Student: Which surface of the target does this minibinder cover?

Tutor: It covers a helix, a neighbouring strand and nearby loops on an archaeal protein adenylyltransferase, where hydrophobic side chains lie among several aspartates. All structures and binding outcomes here are computed, and none has been checked by experiment.

Student: The target sequence is: MGIDDQKIEKLVELLEKRDEVSIAYLFGSTARGDKGPLGDFDIGVLLKEPLKGYDDLNFQLELIDELVSALRTDRVDLVIMNRAPLSLSYSIIRDGIVLKDSEEERVRFEGRIMSEYLDRRYHNDRHIRLALRMMAREGLK

The starting binder is: MSKREFRRRYRSLFRNLDIEPLSENEVAEVLRERYGEDAEVFEYEDVVIVLSENGEIYVGKIEEVLREQ

Structure prediction before any mutation:
């Protein structure tokens, strides 16, 4: 377990009421069950459509306020996955707990992140493998 | 709410958006007159964020601030 079930239920209920949110995840130390008393609640959300300007700012302010209130702590970190760094998004979909699911959209989203991440990793791995062969060193893995 | 408390509570907002303190100018003067001299004022694109003296948050467009004078 490691995670407060009542708080998880509050998060699910809160996020279900937010039509802007297509998919949501709990991630980080809380999702892994490593959360100490001072650990953060890390929440990632994918919006159905990216927001801009005033609407974007106001949405995030309101959502953060709602998360803080539901969890009764300011130790909340919100990630908008529509614009998050690729590596962060990959770690969230790999290790996160799904709080709100939109099955077809989640499959497409996670597939896109996986594809983009593996493509970047493929190019990095090619450079590493070439460097290791040039060094001709044993045990370099 | 203090500037420190605001930045702590909304730290992910500052990471997600390019929010900066509002430069000292006519808009900042109007906002402080309207919401208190101790109000914290920030900007993001054409939007202002005001943390009033009593800790309430106002979000609005910069152009509307000047028009209301």
């Amino acid at each position: 377990m490691g995670i407060d079930d009542q708080k998880i239920e509050k998060l699910v209920e809160l996020l279900e009421k937010r039509d802007e949110v297509s998919i949501a995840y709990l991630f980080g130390s809380t999702a892994r069950g490593d959360k100490g008393p001072l650990g953060d609640f890390d929440i990632g959300v994918l919006l159905k459509e990216p927001l801009k300007g005033y609407d974007d700012l106001n949405f995030q302010l309101e959502l953060i306020d709602e998360l803080v209130s539901a969890l009764r702590t300011d130790r909340v970190d919100l990630v908008i996955m529509n614009r998050a760094p690729l590596s962060l998004s990959y770690s969230i979909i790999r290790d996160g707990i799904v709080l709100k699911d939109s099955e077809e959209e989640r499959v497409r989203f996670e597939g896109r992140i996986m594809s983009e991440y593996l493509d970047r990793r493929y190019h990095n791995d090619r450079h590493i493998r070439l460097a290791l062969r040039m060094m001709a060193r044993e045990g370099l893995k | 709410m203090s500037k420190r408390e605001f930045r702590r509570r909304y730290r992910s907002l500052f990471r997600n958006l390019d929010i900066e303190p509002l430069s000292e100018n006519e808009v900042a003067e109007v906002l402080r007159e309207r919401y208190g001299e101790d109000a914290e004022v920030f900007e993001y694109e054409d939007v202002v964020i005001v943390l009033s003296e009593n800790g309430e948050i106002y979000v609005g467009k910069i152009e509307e601030v000047l028009r209301e004078q």

Binder Asn16 hydrogen-bonds to target Gln60 and the Leu78 backbone, while binder Leu17, in a loop, touches target Leu57. What does Asn16→Met/Leu17→Trp do?

Tutor: It is predicted to weaken binding. Methionine meets target Val79, Ala84 and Leu88, while tryptophan hydrogen-bonds to Gln60 and touches Ile80 and Arg83. These contacts may not repay the loss of asparagine's hydrogen bonds, though either substitution could be responsible.

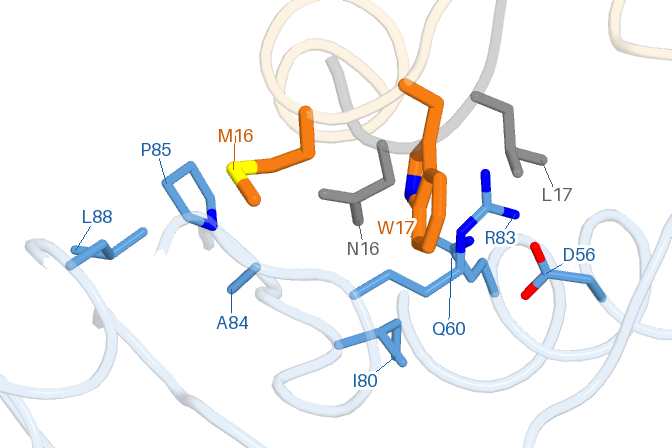
Asn16→Met/Leu17→Trp near target Gln60, Ile80 and Arg83, with old side chains gray, new ones orange and target residues blue. These views use one predicted model apiece and draw its polar contacts as dashes; some don't hold up in repeat predictions, and the text doesn't count them.

Student: Arg9, in the binder's first helix, forms a salt bridge with target Asp65 and touches Val68 and Asp74. Val59, on its third strand, touches target Tyr54 and Leu57. What about Arg9→Asn/Val59→Leu?

Tutor: Predicted binding weakens sharply, and no reliable pose emerges. Losing the salt bridge is one plausible cause.

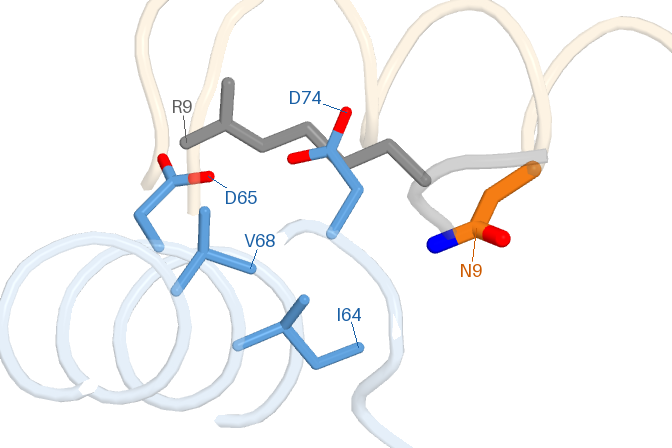
Arg9→Asn, overlaid on the earlier pose, near target Asp65, Val68 and Asp74.

Student: And Asn16→Leu alone, replacing the partner of target Gln60 and Leu78?

Tutor: This variant is predicted to weaken binding greatly and cannot be placed with confidence. Leucine is similar in size but lacks the amide, suggesting that those hydrogen bonds matter.

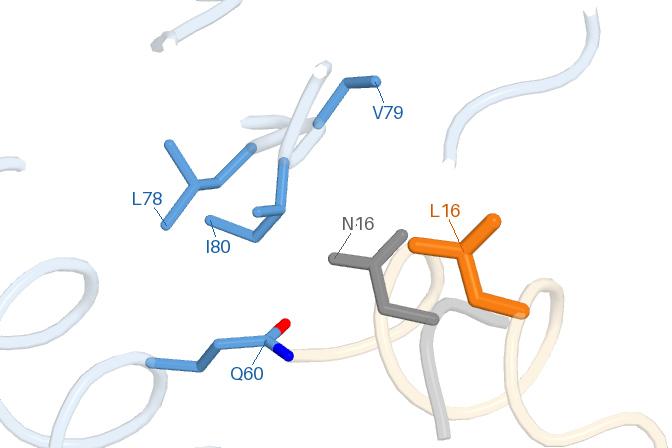
Asn16→Leu beside target Gln60 and Leu78.

Student: Glu33→Arg/Asp38→Glu changes the binder's second helix and a loop, at positions without steady target contact. What happens?

Tutor: Predicted binding is essentially unchanged. Neither new residue engages the target, although binder Arg9 gains a salt bridge to target Asp74. The starting design remains the incumbent, our best so far.

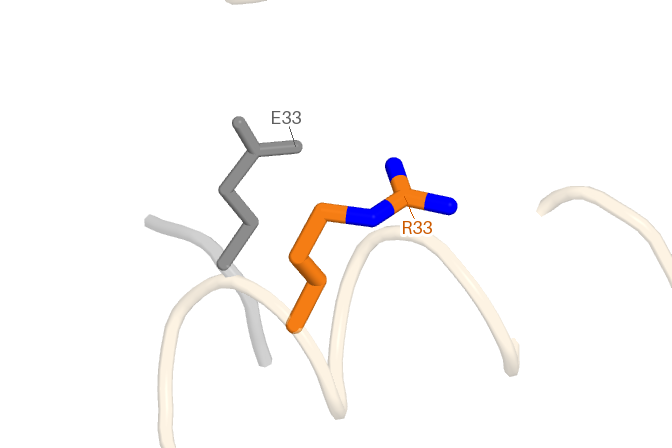
Glu33→Arg, with no target residue close enough to draw.

Student: Leu13, in the binder's first helix, rests against target Gln60 and Leu61. How does Leu13→Glu fare?

Tutor: Binding is expected to weaken greatly, with no dependable pose. Burying a charge against this partly hydrophobic surface is probably costly.

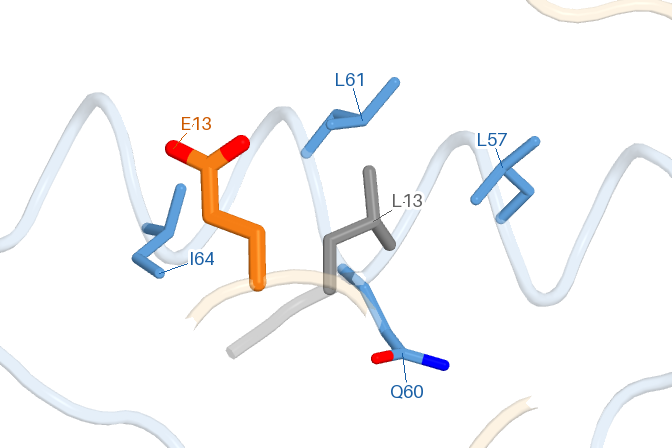
Leu13→Glu among target Leu57, Gln60, Leu61 and Ile64.

Student: What about Arg9→Trp/Val59→Ile, altering the bridge to target Asp65 and the packing against Tyr54 and Leu57?

Tutor: The pair is predicted to weaken binding severely, leaving the placement uncertain. Tryptophan cannot replace arginine's charge, but isoleucine's extra bulk might also contribute.

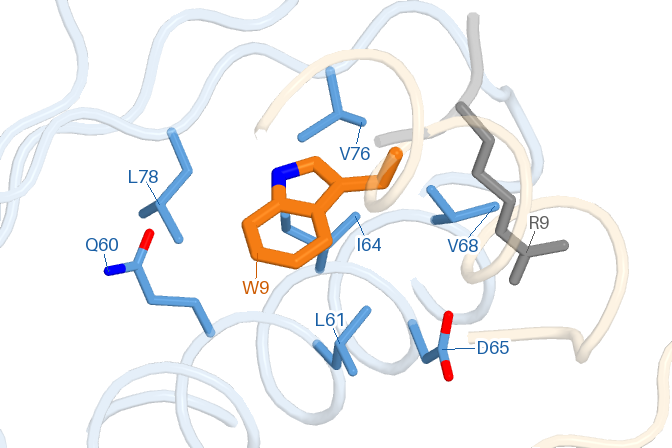
Arg9→Trp, overlaid on the earlier pose, near target Ile64, Asp65 and Val68.

Student: Arg9→His/Ile49→Trp changes that same arginine and a second-strand residue touching target Leu57. What follows?

Tutor: Modelled binding becomes much weaker, with no trustworthy pose. Histidine is shorter than arginine and mostly neutral, and tryptophan may crowd the interface; their effects cannot be separated.

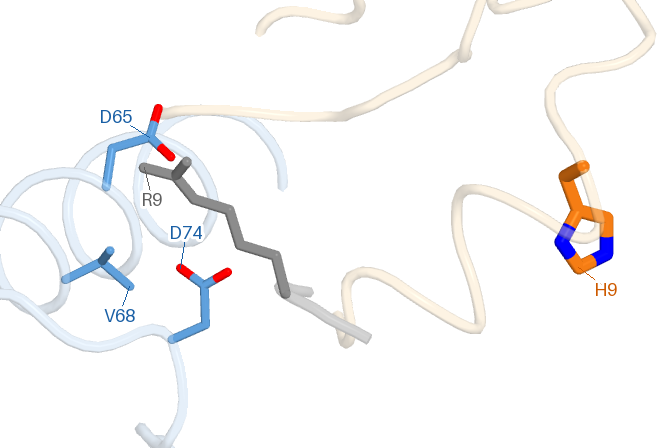
Arg9→His, overlaid on the earlier pose, near target Asp65, Val68 and Asp74.

Student: And Leu17→Phe, at the loop contact with target Leu57?

Tutor: It is predicted to weaken binding markedly. The ring lies against target Asp56, Gln60 and Arg83 instead. Like tryptophan earlier, it gives up Leu57, so leucine may fit this spot better than aromatics do.

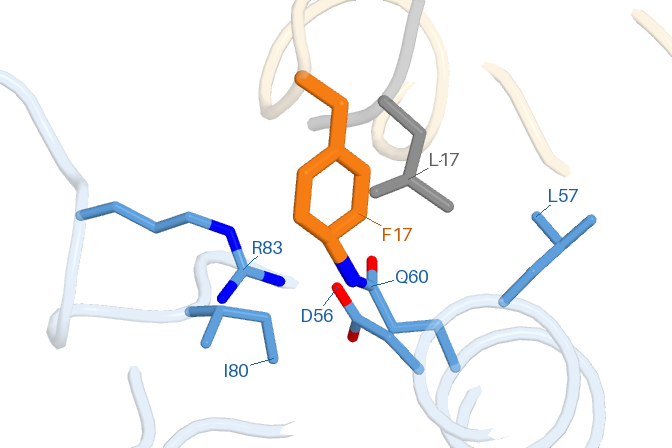
Leu17→Phe near target Asp56, Leu57, Gln60 and Arg83.

Student: Lys61, on the binder's third strand, has no steady target contact. What does Lys61→Arg do?

Tutor: This substitution is predicted to strengthen binding and joins the incumbent. Arginine meets target Tyr54, perhaps because its flat guanidinium group suits an aromatic ring. Binder Tyr44 and Glu45 gain hydrogen bonds to target Asp56 and the Gly53 backbone respectively, although binder Val59 loses its contacts.

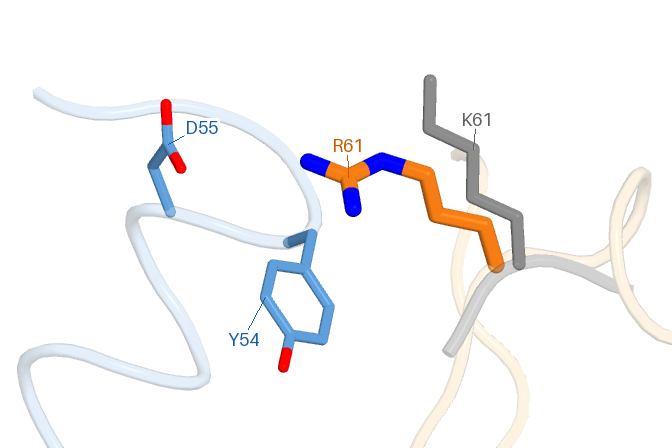
Lys61→Arg beside target Tyr54 and Asp55.

Student: Binder Leu13 now touches target Leu57, Gln60 and Leu61. What of Leu13→Phe/Arg61→Leu, which also replaces the new partner of target Tyr54?

Tutor: A large loss of binding is predicted, without a credible pose. Phenylalanine may be too bulky, and leucine may not reach the tyrosine.

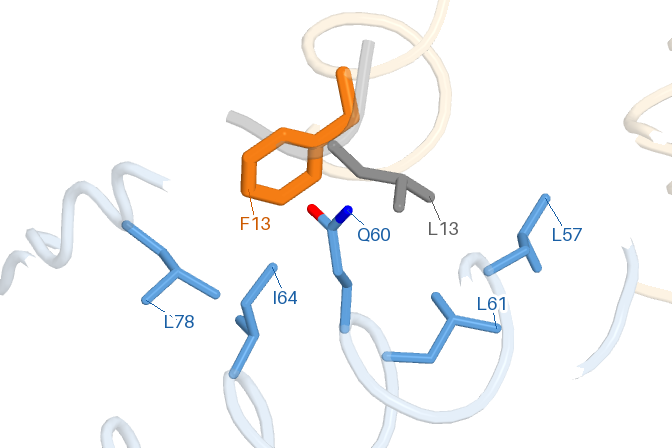
Leu13→Phe, overlaid on the earlier pose, near target Leu57, Gln60 and Leu61.

Student: Ser12, in the binder's first helix, touches target Asp77 and Leu78 and hydrogen-bonds to the latter's backbone. How about Ser12→Met?

Tutor: Predicted binding weakens. Methionine keeps only the Asp77 contact, and binder Asn16 loses its bond to target Gln60. The longer side chain probably disturbs a close fit against the target strand.

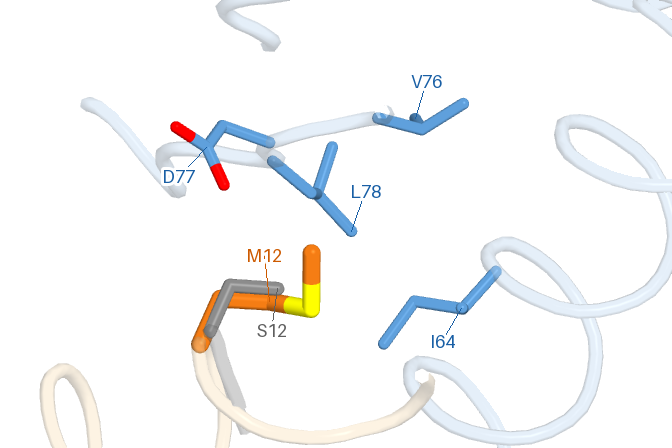
Ser12→Met near target Asp77 and Leu78.

Student: Asn25→Asp/Glu43→Arg changes a binder loop and the first strand, where neither residue steadily touches the target. What is the result?

Tutor: The variant is predicted to strengthen binding and becomes the incumbent. Neither new residue makes steady contact. Binder Val59 regains target Tyr54 and Leu57, while binder Arg9 regains target Asp74 but loses its Asp65 bridge. These shifts do not clearly explain the gain.

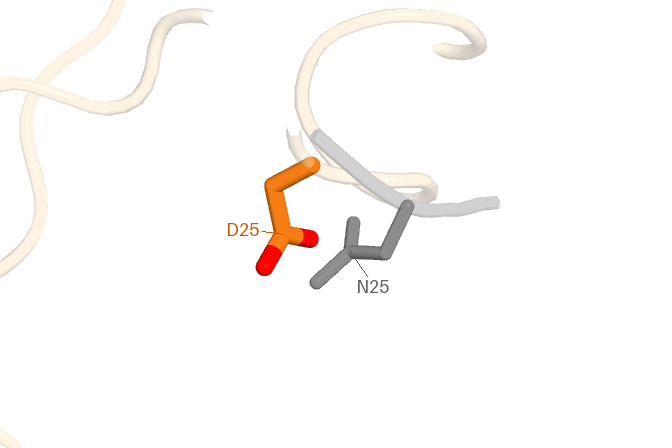
Asn25→Asp, with the old binder overlaid on the new pose and no target residue close enough to draw.

Student: Binder Arg8 only grazes target Asp74, and binder Ser12 still holds target Asp77 and Leu78. What about Arg8→Glu/Ser12→Trp?

Tutor: Together they are predicted to weaken binding greatly. Glutamate makes no steady contact. Tryptophan lies against target Gln60, Leu61, Ile64 and Leu78 without the backbone bond, and may displace binder Tyr10, which loses target Leu61 and Ile64.

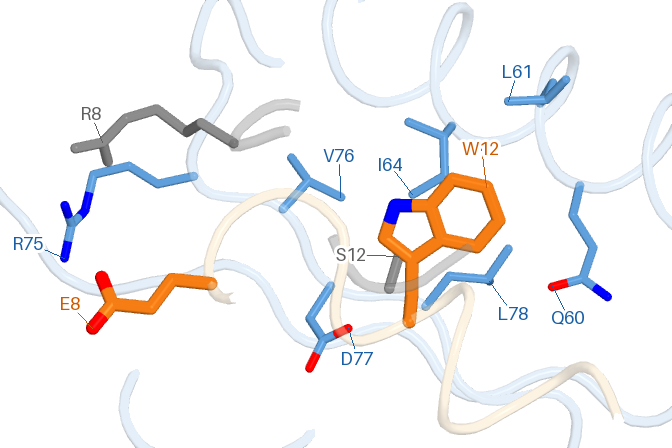
Arg8→Glu/Ser12→Trp near target Gln60, Leu61, Ile64 and Leu78.

Student: And Leu13→Gln/Val59→Thr, where the leucine currently touches target Gln60, and the valine Tyr54 and Leu57?

Tutor: Computed binding falls steeply, and the pose is unresolved. Both substitutions add polarity where hydrophobic packing is probably preferred.

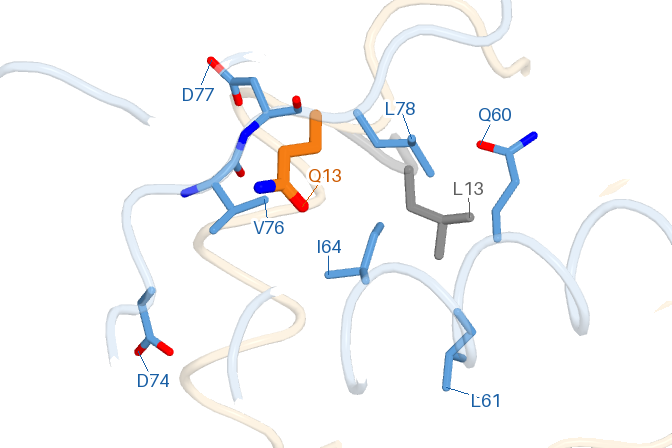
Leu13→Gln, overlaid on the earlier pose, near target Gln60, Leu61 and Ile64.

Student: Binder Phe14, in the first helix, lacks steady target contact, while Tyr44, on the first strand, touches target Gly53 and Leu57. What does Phe14→Leu/Tyr44→Phe do?

Tutor: It is predicted to weaken binding substantially. The new ring keeps both contacts and the leucine makes none, so packing at the interface offers no explanation. Binder Phe14 might support the fold, or the tyrosine hydroxyl, which reaches target Asp56 in some models, might matter.

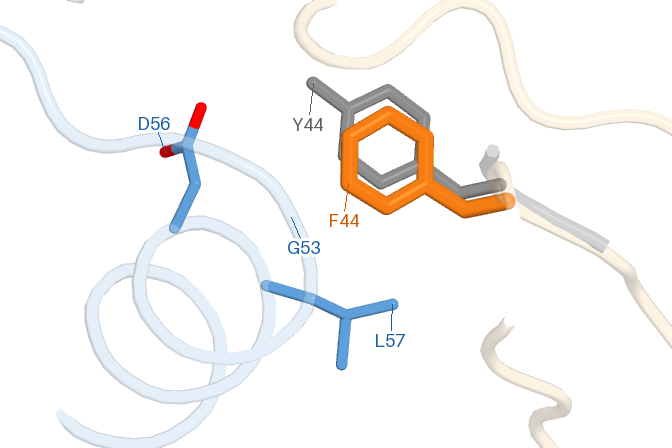
Tyr44→Phe beside target Gly53, Asp56 and Leu57.

Student: On the binder's strands, Ile49 touches target Leu57, and Ile57 just brushes target Leu61. How does Ile49→Leu/Ile57→Val fare?

Tutor: Binding is predicted to strengthen, and both substitutions enter the incumbent. Leucine retains target Leu57, while valine settles against target Leu61. The hydrophobic surfaces probably fit better, though neither substitution can be credited alone.

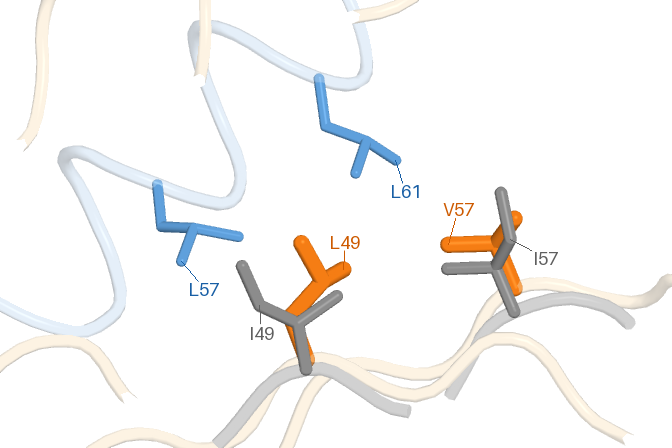
Ile49→Leu/Ile57→Val beside target Leu57 and Leu61.

Student: What about Ser12→Glu, at the contact with target Asp77 and the Leu78 backbone?

Tutor: The prediction is much weaker binding, with no reliable placement. As with methionine and tryptophan, size is a likely problem, and target Asp77 may also repel the added charge.

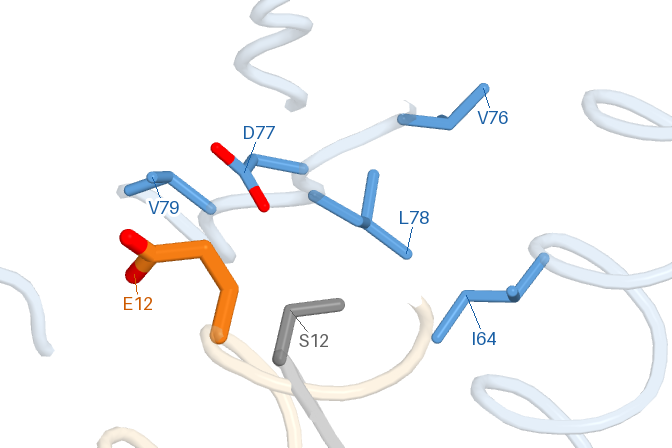
Ser12→Glu near target Val76, Asp77 and Leu78.

Student: Which design is best overall?

Tutor: The incumbent carrying Asn25→Asp/Glu43→Arg/Ile49→Leu/Ile57→Val/Lys61→Arg has a confidently modelled interface and is predicted to bind far more strongly than the start.

Its sequence is: MSKREFRRRYRSLFRNLDIEPLSEDEVAEVLRERYGEDAEVFRYEDVVLVLSENGEVYVGRIEEVLREQ

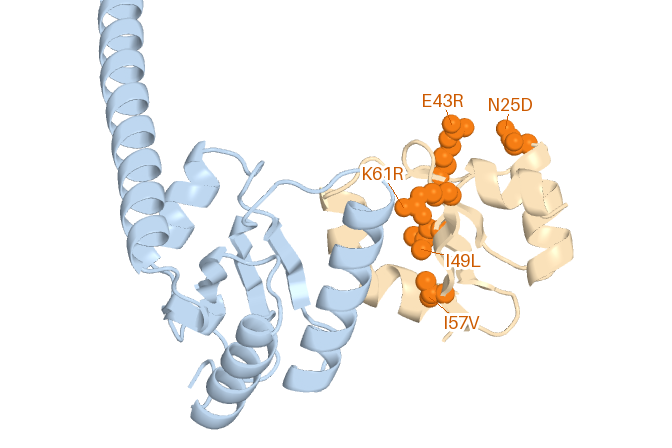
The whole final complex, with the target pale blue, the binder pale orange and side chains that differ from the start as orange spheres.

Student: So what does this target want from a binder?

Tutor: The predictions favor a first helix whose Arg8, Arg9, Arg11 and Arg15 pair with the target's aspartates: Asp40, Asp65, Asp74 and Asp77. Small, polar Ser12 and Asn16 on the binder hydrogen-bond to the target's Leu78 backbone, while binder Tyr10, Leu13 and Leu17 cover the target helix.

From the binder's strands, they favor Tyr44 and modest hydrophobic side chains at Val47, Leu49, Val57 and Val59, together covering target Gly53, Tyr54, Leu57 and Leu61. Binder Arg61 adds a contact with target Tyr54.

Single substitutions argue against larger residues at binder position 12, negative charge at 13, loss of the amide at 16 and an aromatic ring at 17. Paired substitutions suggest, less certainly, keeping binder Arg9, Phe14, Tyr44 and Val59.